# Side-chain substitutions in a nanobody directed at an EAL domain-containing protein

The target was an EAL domain-containing protein from a Candidatus Bathyarchaeota archaeon, possibly a single domain of it, with the sequence: MAIDLFVNGKRDSILILYDILKIASVNPVSITRVTYGANLNHSSARRYLTHLQTRGLIESVDRAEGRYYMITSKGAEAARELERILRNVGTEKAVNPFVVSKR

The starting binder was a nanobody (VHH) of 124 residues: QVQLQESGGGLVQAGDSLRLSCAASGRTFSIRAYGWFRQAPGKEREFVAGIITEPGFTHYADFVKGRFTISRDNVKNTVYLQMNSLKPEDTAVYYCAASTRKYYGVGAEFMDYWGQGTQVTVSS

Predicted starting complex, target first:
């Protein structure tokens, strides 16, 4: 995975991508769920989802309720590698979007 | 085309462990994810744990809190759920499920094959 453009002034771009992939690996997710789960505004969530889709890490399907996103096999592999790296560098408390950190 | 058979359920006391097994047969090369789900009487079925087979990426529901572990034996086409520190609220029928879909996670919406379920009963 290339990280060069996502670190241009944002500390959490890699963490945000990882969080989105984790969320999308359980159930299909709408952009609203991504906005909430990854703590993003709508335009930022759209940009991250578009990037992930362009890279083939997620794919979308349109339903009556709106557009949903699902992780691909490539996305699952990328998420596992990111998790391994993040664990090794000691950022584990920042990578669990379902646990509210006090710090 | 895929058949799933759970085993390993039973009656245990709080604090005990159980290991559930899910043997897959048929077109097992098509399986891209497995999930364990449970349903208690009068409740909706809920996700417990899941694994995307390549690259072996695992997920757990928050209520698991490190007590359960999903694993896979690729040679035997068998998925396991090791359940430790069992509590009475873990009492349910546990279902194994598998997905052969192209884009998938481990949630119920992705699962196109289901086992018959195995009863786990935890007494206080």
């Amino acid at each position: 995975m290339a990280i060069d453009l996502f670190v241009n002034g944002k500390r959490d771009s890699i963490l945000i991508l990882y969080d989105i992939l984790k969320i999308a690996s359980v159930n299909p997710v709408s952009i609203t769920r991504v906005t909430y789960g990854a703590n993003l505004n709508h335009s930022s969530a759209r940009r991250y989802l578009t990037h992930l889709q362009t890279r083939g890490l997620i794919e979308s399907v349109d339903r009556a309720e709106g557009r949903y996103y699902m992780i691909t096999s490539k996305g699952a592999e990328a998420a596992r590698e990111l998790e391994r790296i993040l664990r090794n560098v000691g950022t584990e408390k920042a990578v669990n979007p379902f646990v509210v950190s006090k710090r | 085309q895929v058949q799933l058979q759970e085993s390993g359920g039973g009656l245990v006391q709080a604090g005990d462990s159980l290991r559930l097994s899910c043997a897959a047969s048929g077109r097992t090369f098509s399986i891209r994810a497995y999930g364990w789900f449970r349903q208690a009487p009068g409740k909706e079925r809920e996700f417990v744990a899941g694994i995307i087979t390549e690259p072996g990426f695992t997920h757990y529901a928050d209520f698991v809190k490190g007590r359960f572990t999903i694993s896979r034996d690729n040679v035997k086409n068998t998925v396991y759920l090791q359940m430790n520190s069992l509590k009475p609220e873990d009492t349910a029928v546990y279902y194994c499920a598998a997905s052969t879909r192209k884009y998938y996670g481990v949630g119920a919406e992705f699962m196109d094959y289901w086992g018959q379920g195995t009863q786990v009963t935890v007494s206080s």

The target site comprised helical residues (K22, S25, V26, S73, A76, E77, A79, R80 and E83), strand residues (E59, R63, M70 and I71) and loop residues (N27, P28 and T72). The binder's CDR2 lay across the helices, while its CDR3 ran alongside target S25 to P28 and reached the strands. Both chains are numbered sequentially, without an antibody numbering scheme.

All structures and binding outcomes were computed, and none was measured. Each substitution was made in the best design so far, called the working design, and compared with it.

## Y103H

When introduced into the starting binder, Y103H was predicted to improve binding. In CDR3, the tyrosine had rested against target E59 and M70. Histidine kept the M70 contact and formed a hydrogen bond to E59, while binder H59 gained contact with target K22. The smaller ring may have placed a donor better for the carboxylate. This became the working design.

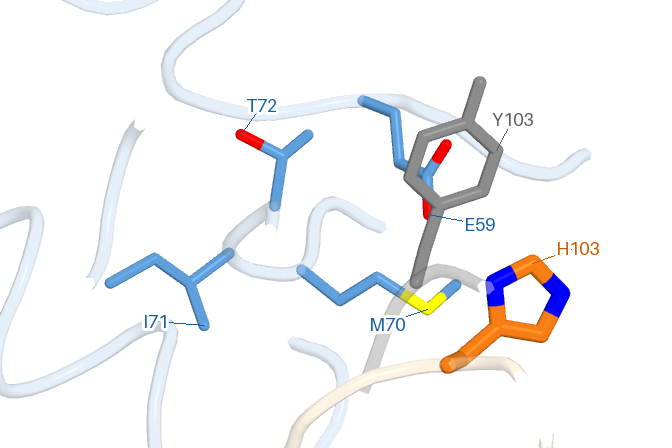
Binder Y103H near target E59 and M70, with the old side chain gray, the new one orange and target residues blue. Here and below, any dashes link polar atoms that lie close in one sampled model; the description keeps to bonds found in a majority of the models.

## Y104L

For Y104L, the prediction was a large improvement over the working design. Both tyrosine and leucine at this CDR3 position lay against target S73, so the contacts did not explain the gain. A compact, nonpolar side chain may simply have fitted there more easily. The substitution was carried forward.

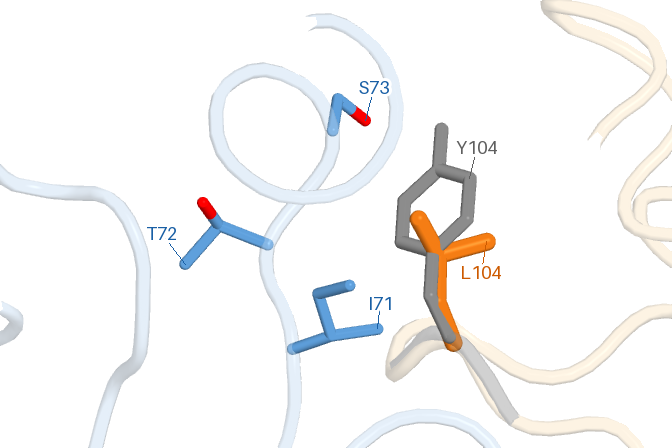
Binder Y104L near target I71, T72 and S73.

## F57L

The computed verdict on F57L was improved binding. In the working design, this CDR2 phenylalanine touched target K22, A79 and R80. Leucine retained these and added A76, although binder I52 lost its own contact with A76. Alanines and the aliphatic stems of lysine and arginine can form a nonpolar surface, which leucine probably matched better than a flat ring. F57L joined Y103H and Y104L in the working design.

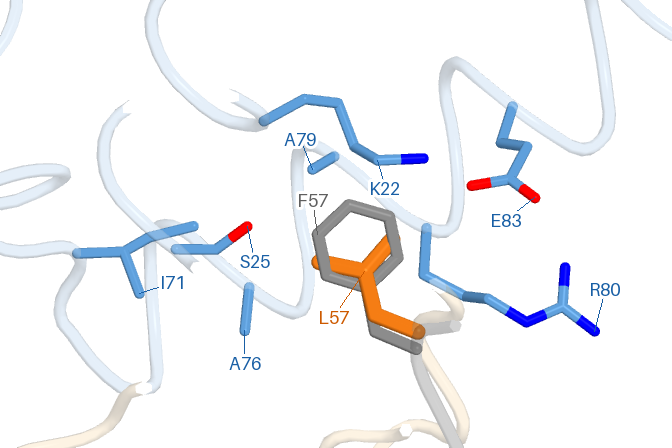
Binder F57L among target K22, A76, A79 and R80.

## L57A

With L57A, recognition of the target was expected to deteriorate sharply. Leucine had spanned target K22, A76, A79 and R80, whereas the alanine design could not be placed reliably on the target. A lone methyl group presumably left too much of this surface uncovered, and leucine was retained.

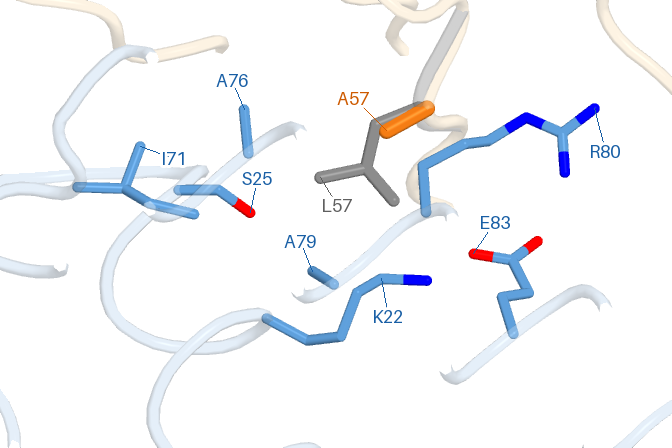
Binder L57A, laid onto the earlier design's pose, near target K22, A76, A79 and R80.

## E54I

Introducing E54I had essentially no predicted effect on binding. This CDR2 glutamate only grazed target A76, and isoleucine made no consistent contact. The position appeared too peripheral for added hydrophobicity to matter, and the substitution was not kept.

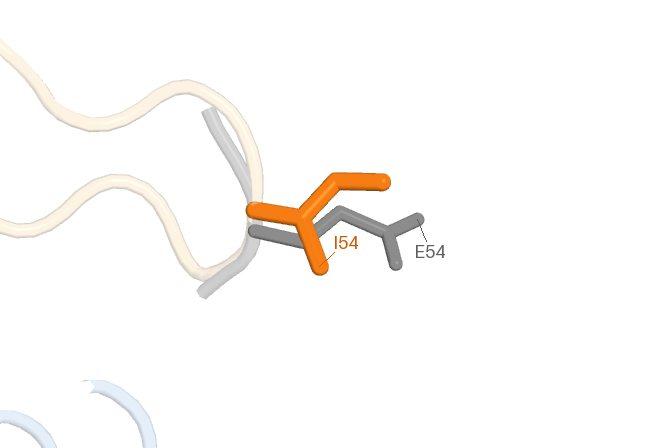
Binder E54I, with no target residue close enough to be drawn.

## H103V

Relative to the working design, H103V greatly weakened predicted binding. Histidine had hydrogen bonded to target E59 and leaned on M70, but with valine no dependable complex emerged. Valine is short and has no side-chain donor, so it probably could not replace either interaction. Histidine stayed.

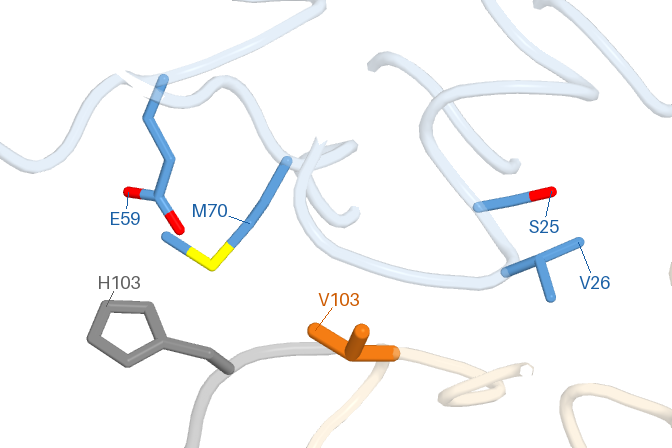
Binder H103V, laid onto the earlier design's pose, near target E59 and M70.

## L57K

The verdict on L57K was much worse modelled binding. The leucine contacts with target K22, A76, A79 and R80 gave way to an uncertain binding arrangement. Lysine is long enough to reach this patch, but it would plausibly bring a positive charge close to K22 and R80. It was discarded.

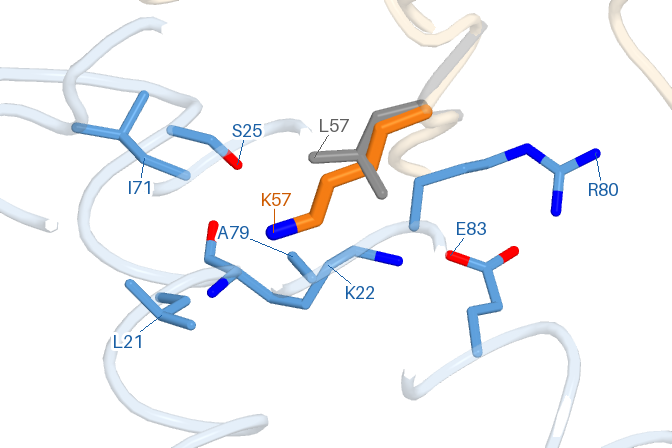
Binder L57K, laid onto the earlier design's pose, near target K22, R80 and E83.

## F110M

After F110M, recognition was expected to continue largely unaltered. The CDR3 phenylalanine lay against target N27, P28 and M70. Methionine kept the latter two, while binder E109 picked up contact with N27, including a backbone hydrogen bond. Another sizeable hydrophobic side chain thus seemed adequate, but it offered no advantage and phenylalanine remained.

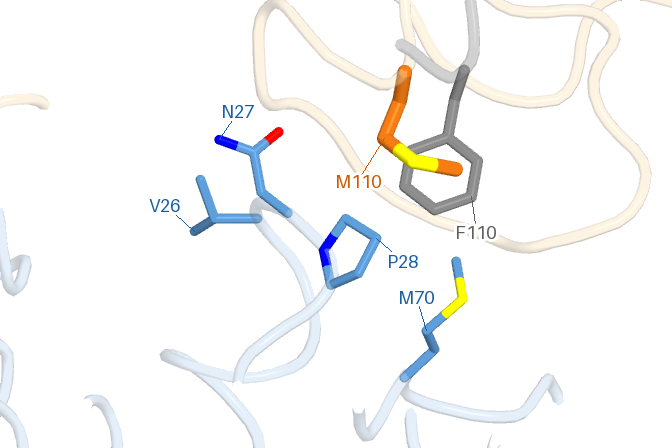
Binder F110M near target N27, P28 and M70.

## A108L

In this binder, A108L made no appreciable difference to computed binding. The CDR3 alanine scarcely met target N27, and the leucine design formed a backbone hydrogen bond to that residue. The larger side chain seemed to find no useful surface to cover, so it was not adopted.

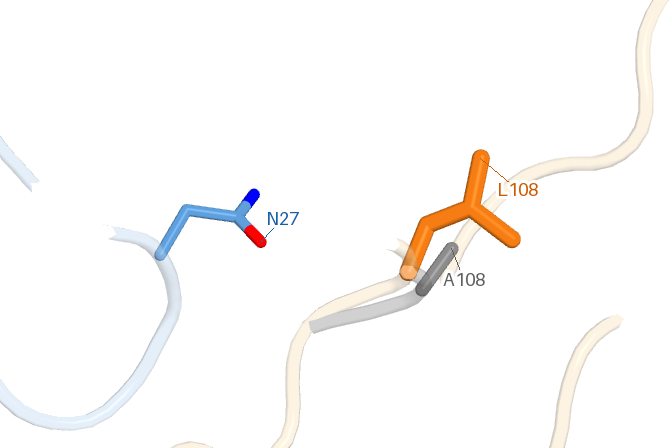
Binder A108L beside target N27.

## L57E

L57E was predicted to bind far more weakly than the working design. Where leucine had covered target K22, A76, A79 and R80, glutamate yielded no trustworthy placement of the binder. A negative charge might seem suited to K22 and R80, but the failure of both charges suggested that the position needed nonpolar contact. Leucine was kept.

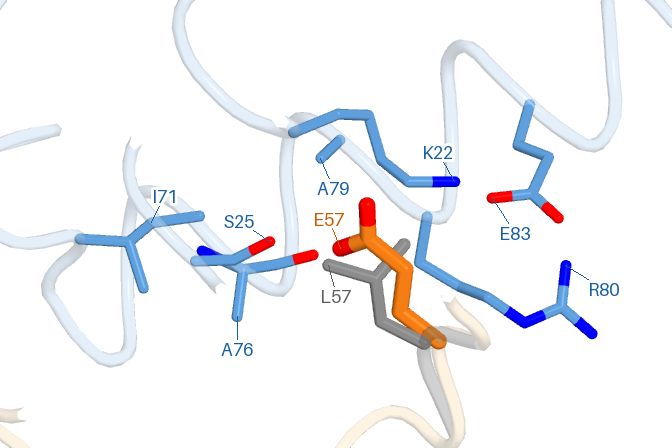
Binder L57E, laid onto the earlier design's pose, near target K22, R80 and E83.

## P55Y

For P55Y, the modelled verdict was worse binding. Like proline, tyrosine at this CDR2 position touched target A76, E77 and R80. It also made a backbone hydrogen bond to R80, and binder E54 gained a hydrogen bond to target S73. These contacts did not account for the decline, although proline's rigidity may have helped shape the loop. Proline was retained.

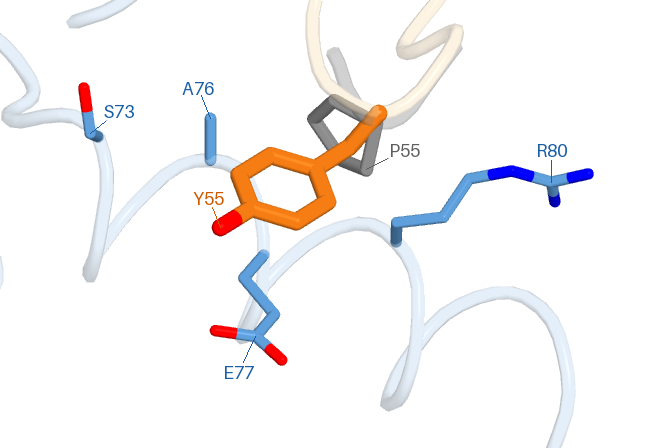
Binder P55Y near target A76, E77 and R80.

## G107V

Once G107V was made, predicted recognition deteriorated greatly. The CDR3 glycine had formed a main-chain hydrogen bond with the backbone of target V26. Valine lost this bond and instead pressed against V26 and N27, and binder V106 lost its backbone bond to target S25. Binder L104 also moved from target S73 to I71, and binder L57 lost contact with target K22. A side chain here probably obstructed the close approach of the two backbones, and the substitution was rejected.

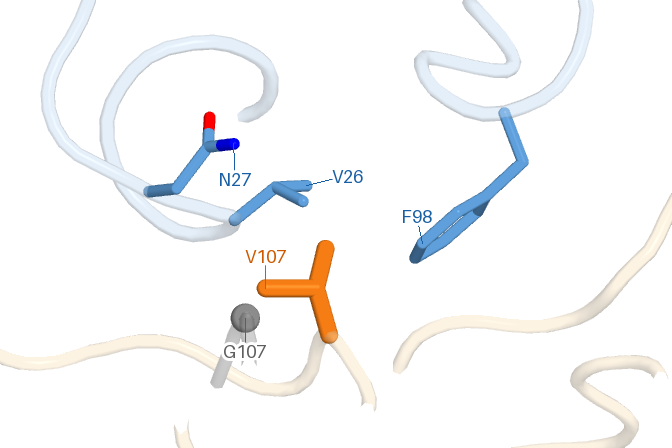
Binder G107V near target V26, N27 and F98.

## H103L

When placed in the working design, H103L severely impaired predicted binding. The hydrogen bond to target E59 and the contact with M70 disappeared, leaving leucine only brushing target E59 and V61. Binder H59 also ceased to lie against target S25. Together with the valine and tyrosine results, this suggested a preference for a ring bearing a polar group. Histidine was left in place.

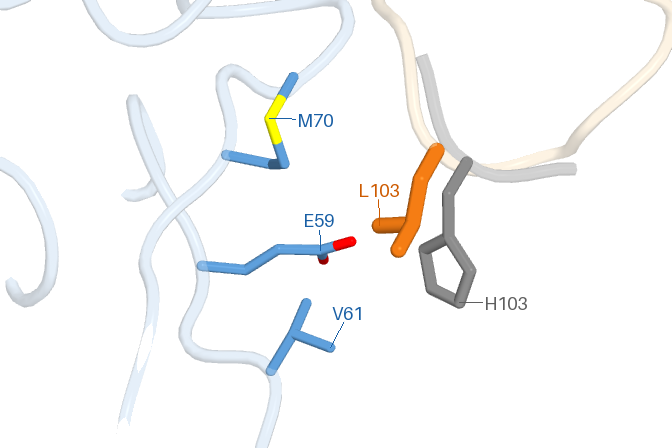
Binder H103L near target E59, V61 and M70.

## L57V

The computed outcome for L57V was a large weakening of binding. Valine still touched target R80 but lost leucine's contacts with K22, A76 and A79. Hydrophobicity alone therefore appeared insufficient, since the side chain also had to reach across the patch. The working design was unchanged.

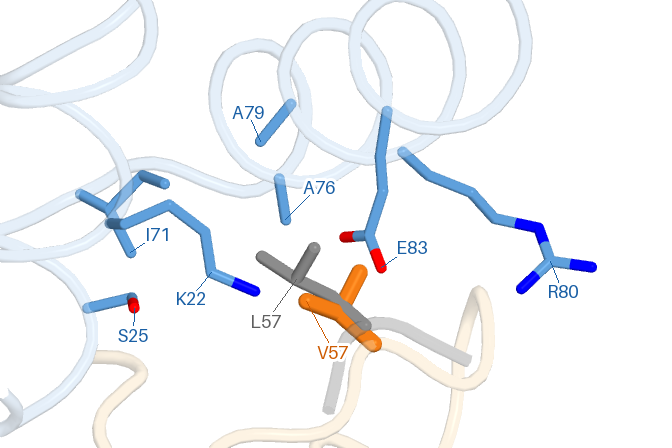
Binder L57V among target K22, A76, A79 and R80.

## E54V

The verdict on E54V was that predicted binding held steady. A glancing contact with target A76 was exchanged for an equally marginal one with E77, and binder H59 gained a hydrogen bond to the backbone of target K22. As with isoleucine, the side chain seemed to contribute little, and it was not carried forward.

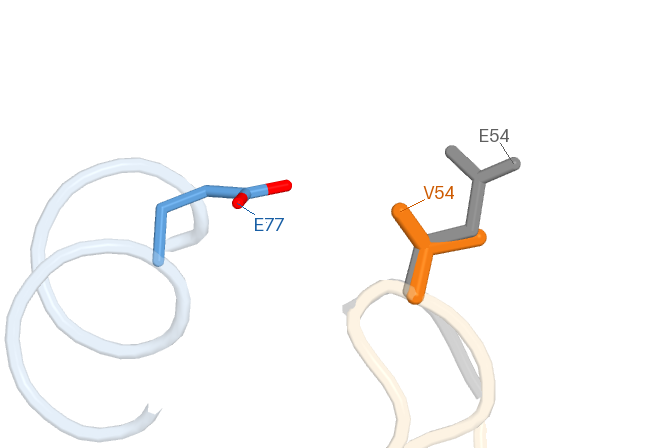
Binder E54V beside target E77.

## V106F

With V106F in place, recognition was expected to fall steeply. This CDR3 valine had rested on target V26 while its backbone hydrogen bonded to those of S25 and V26. The phenylalanine design gave no credible model of the complex. Its bulky ring may have crowded the backbone pairing, and valine was retained.

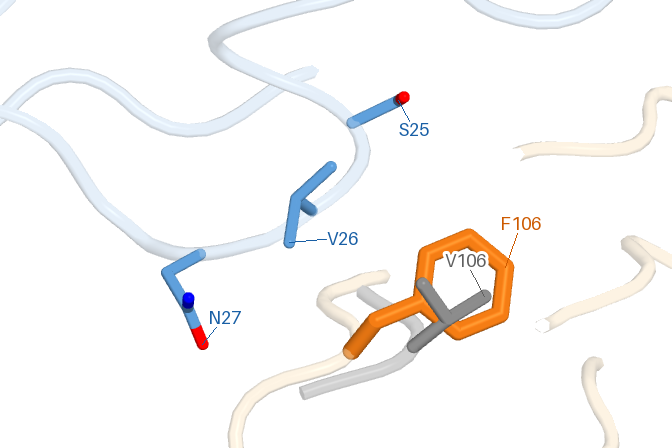
Binder V106F, laid onto the earlier design's pose, near target S25, V26 and N27.

## F110D

Introducing F110D strongly impaired modelled binding. Phenylalanine had covered target N27, P28 and M70, whereas aspartate only skimmed V26, N27 and P28, and the binder shifted on the target. Binder H103 lost its hydrogen bond to target E59, binder H59 lost contact with target V26, and binder L104 moved from target S73 to I71. A short, charged group probably could not hold the loop against the nonpolar P28 and M70. The substitution was discarded.

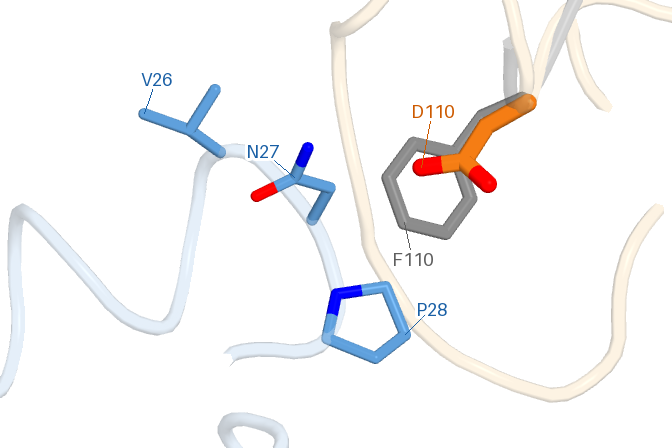
Binder F110D near target V26, N27 and P28, with the old binder laid onto the new pose.

## L104R

Compared with the working design, L104R was predicted to bind much more weakly. Arginine kept leucine's contact with target S73 and added a hydrogen bond to it. Binder H103, E109 and F110 gained contacts with target E59, N27 and V26, respectively, while binder L57 lost target A76. These changes did not readily explain so large a loss, but a long, charged side chain may have been costly to accommodate. Leucine stayed.

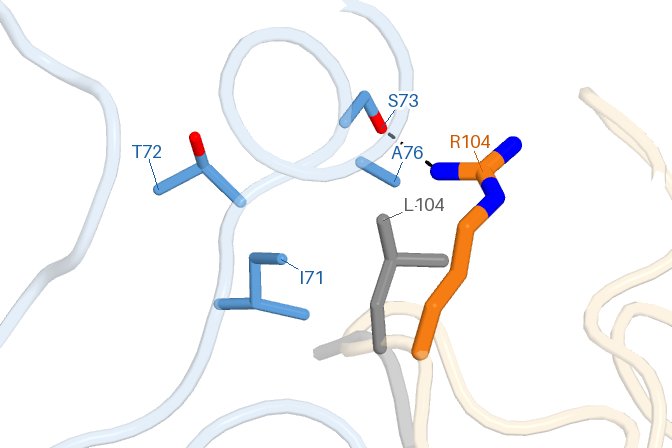
Binder L104R near target T72, S73 and A76.

## F110G

The computed verdict on F110G was much worse binding. Of phenylalanine's contacts with target N27, P28 and M70, only a faint touch on N27 survived. Because glycine introduces no charge, the result suggested that losing the hydrophobic bulk was damaging in itself, although added loop flexibility may have contributed. Phenylalanine was kept.

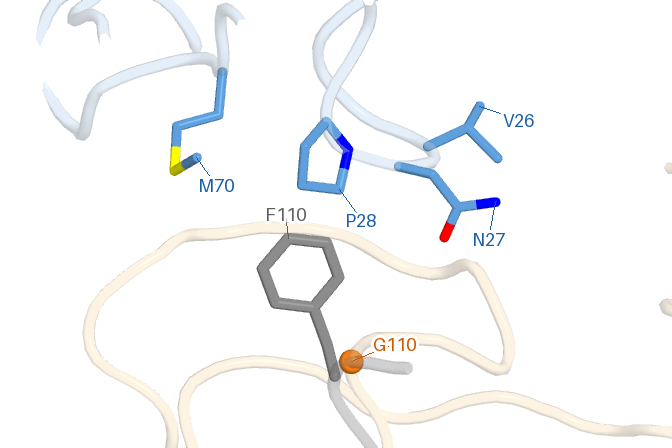
Binder F110G near target N27, P28 and M70.

## The final design and the preferences of the target

The best design overall combined F57L, Y103H and Y104L. Its interface was modelled with confidence, and it was predicted to bind far better than the starting nanobody. Its sequence was: QVQLQESGGGLVQAGDSLRLSCAASGRTFSIRAYGWFRQAPGKEREFVAGIITEPGLTHYADFVKGRFTISRDNVKNTVYLQMNSLKPEDTAVYYCAASTRKHLGVGAEFMDYWGQGTQVTVSS

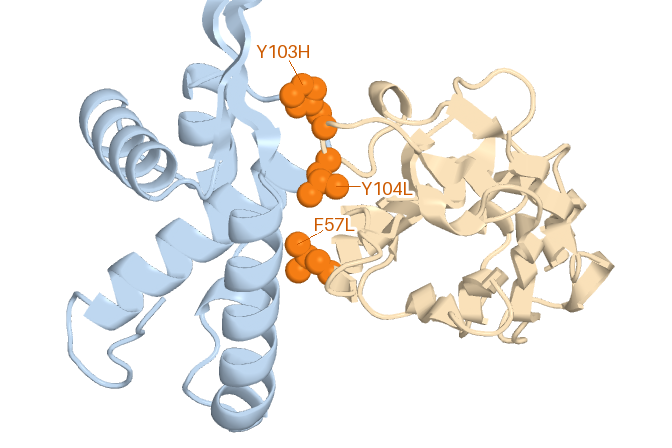
The whole final complex, with the target pale blue, the binder pale orange and the side chains that differ from the start as orange spheres.

In CDR2, the predictions favored leucine at binder position 57, nonpolar and long enough to span target K22, A76, A79 and R80. Phenylalanine served less well, and short or charged residues fared far worse. Proline was preferred to tyrosine at position 55, against target A76, E77 and R80. Binder T58 and H59 hydrogen bonded to target K22 and S25, respectively, but were never varied.

In CDR3, the predictions favored histidine at position 103, bonding to target E59 and resting on M70, and leucine at position 104, beside target S73. Binder V106 and G107 paired with the target backbone at S25 and V26 and were best left unenlarged. Position 110 needed a substantial hydrophobic side chain, phenylalanine or methionine, over target P28 and M70. The salt bridge from binder E109 to target R63 was present but untested, and the substitutions at positions 54 and 108 made little difference.

Overall, the models favored well-sized nonpolar side chains around an unobstructed backbone pairing, with a polar ring facing target E59. They argued against charge at binder positions 57, 104 and 110, aliphatic residues at 103, and added bulk at 106 and 107.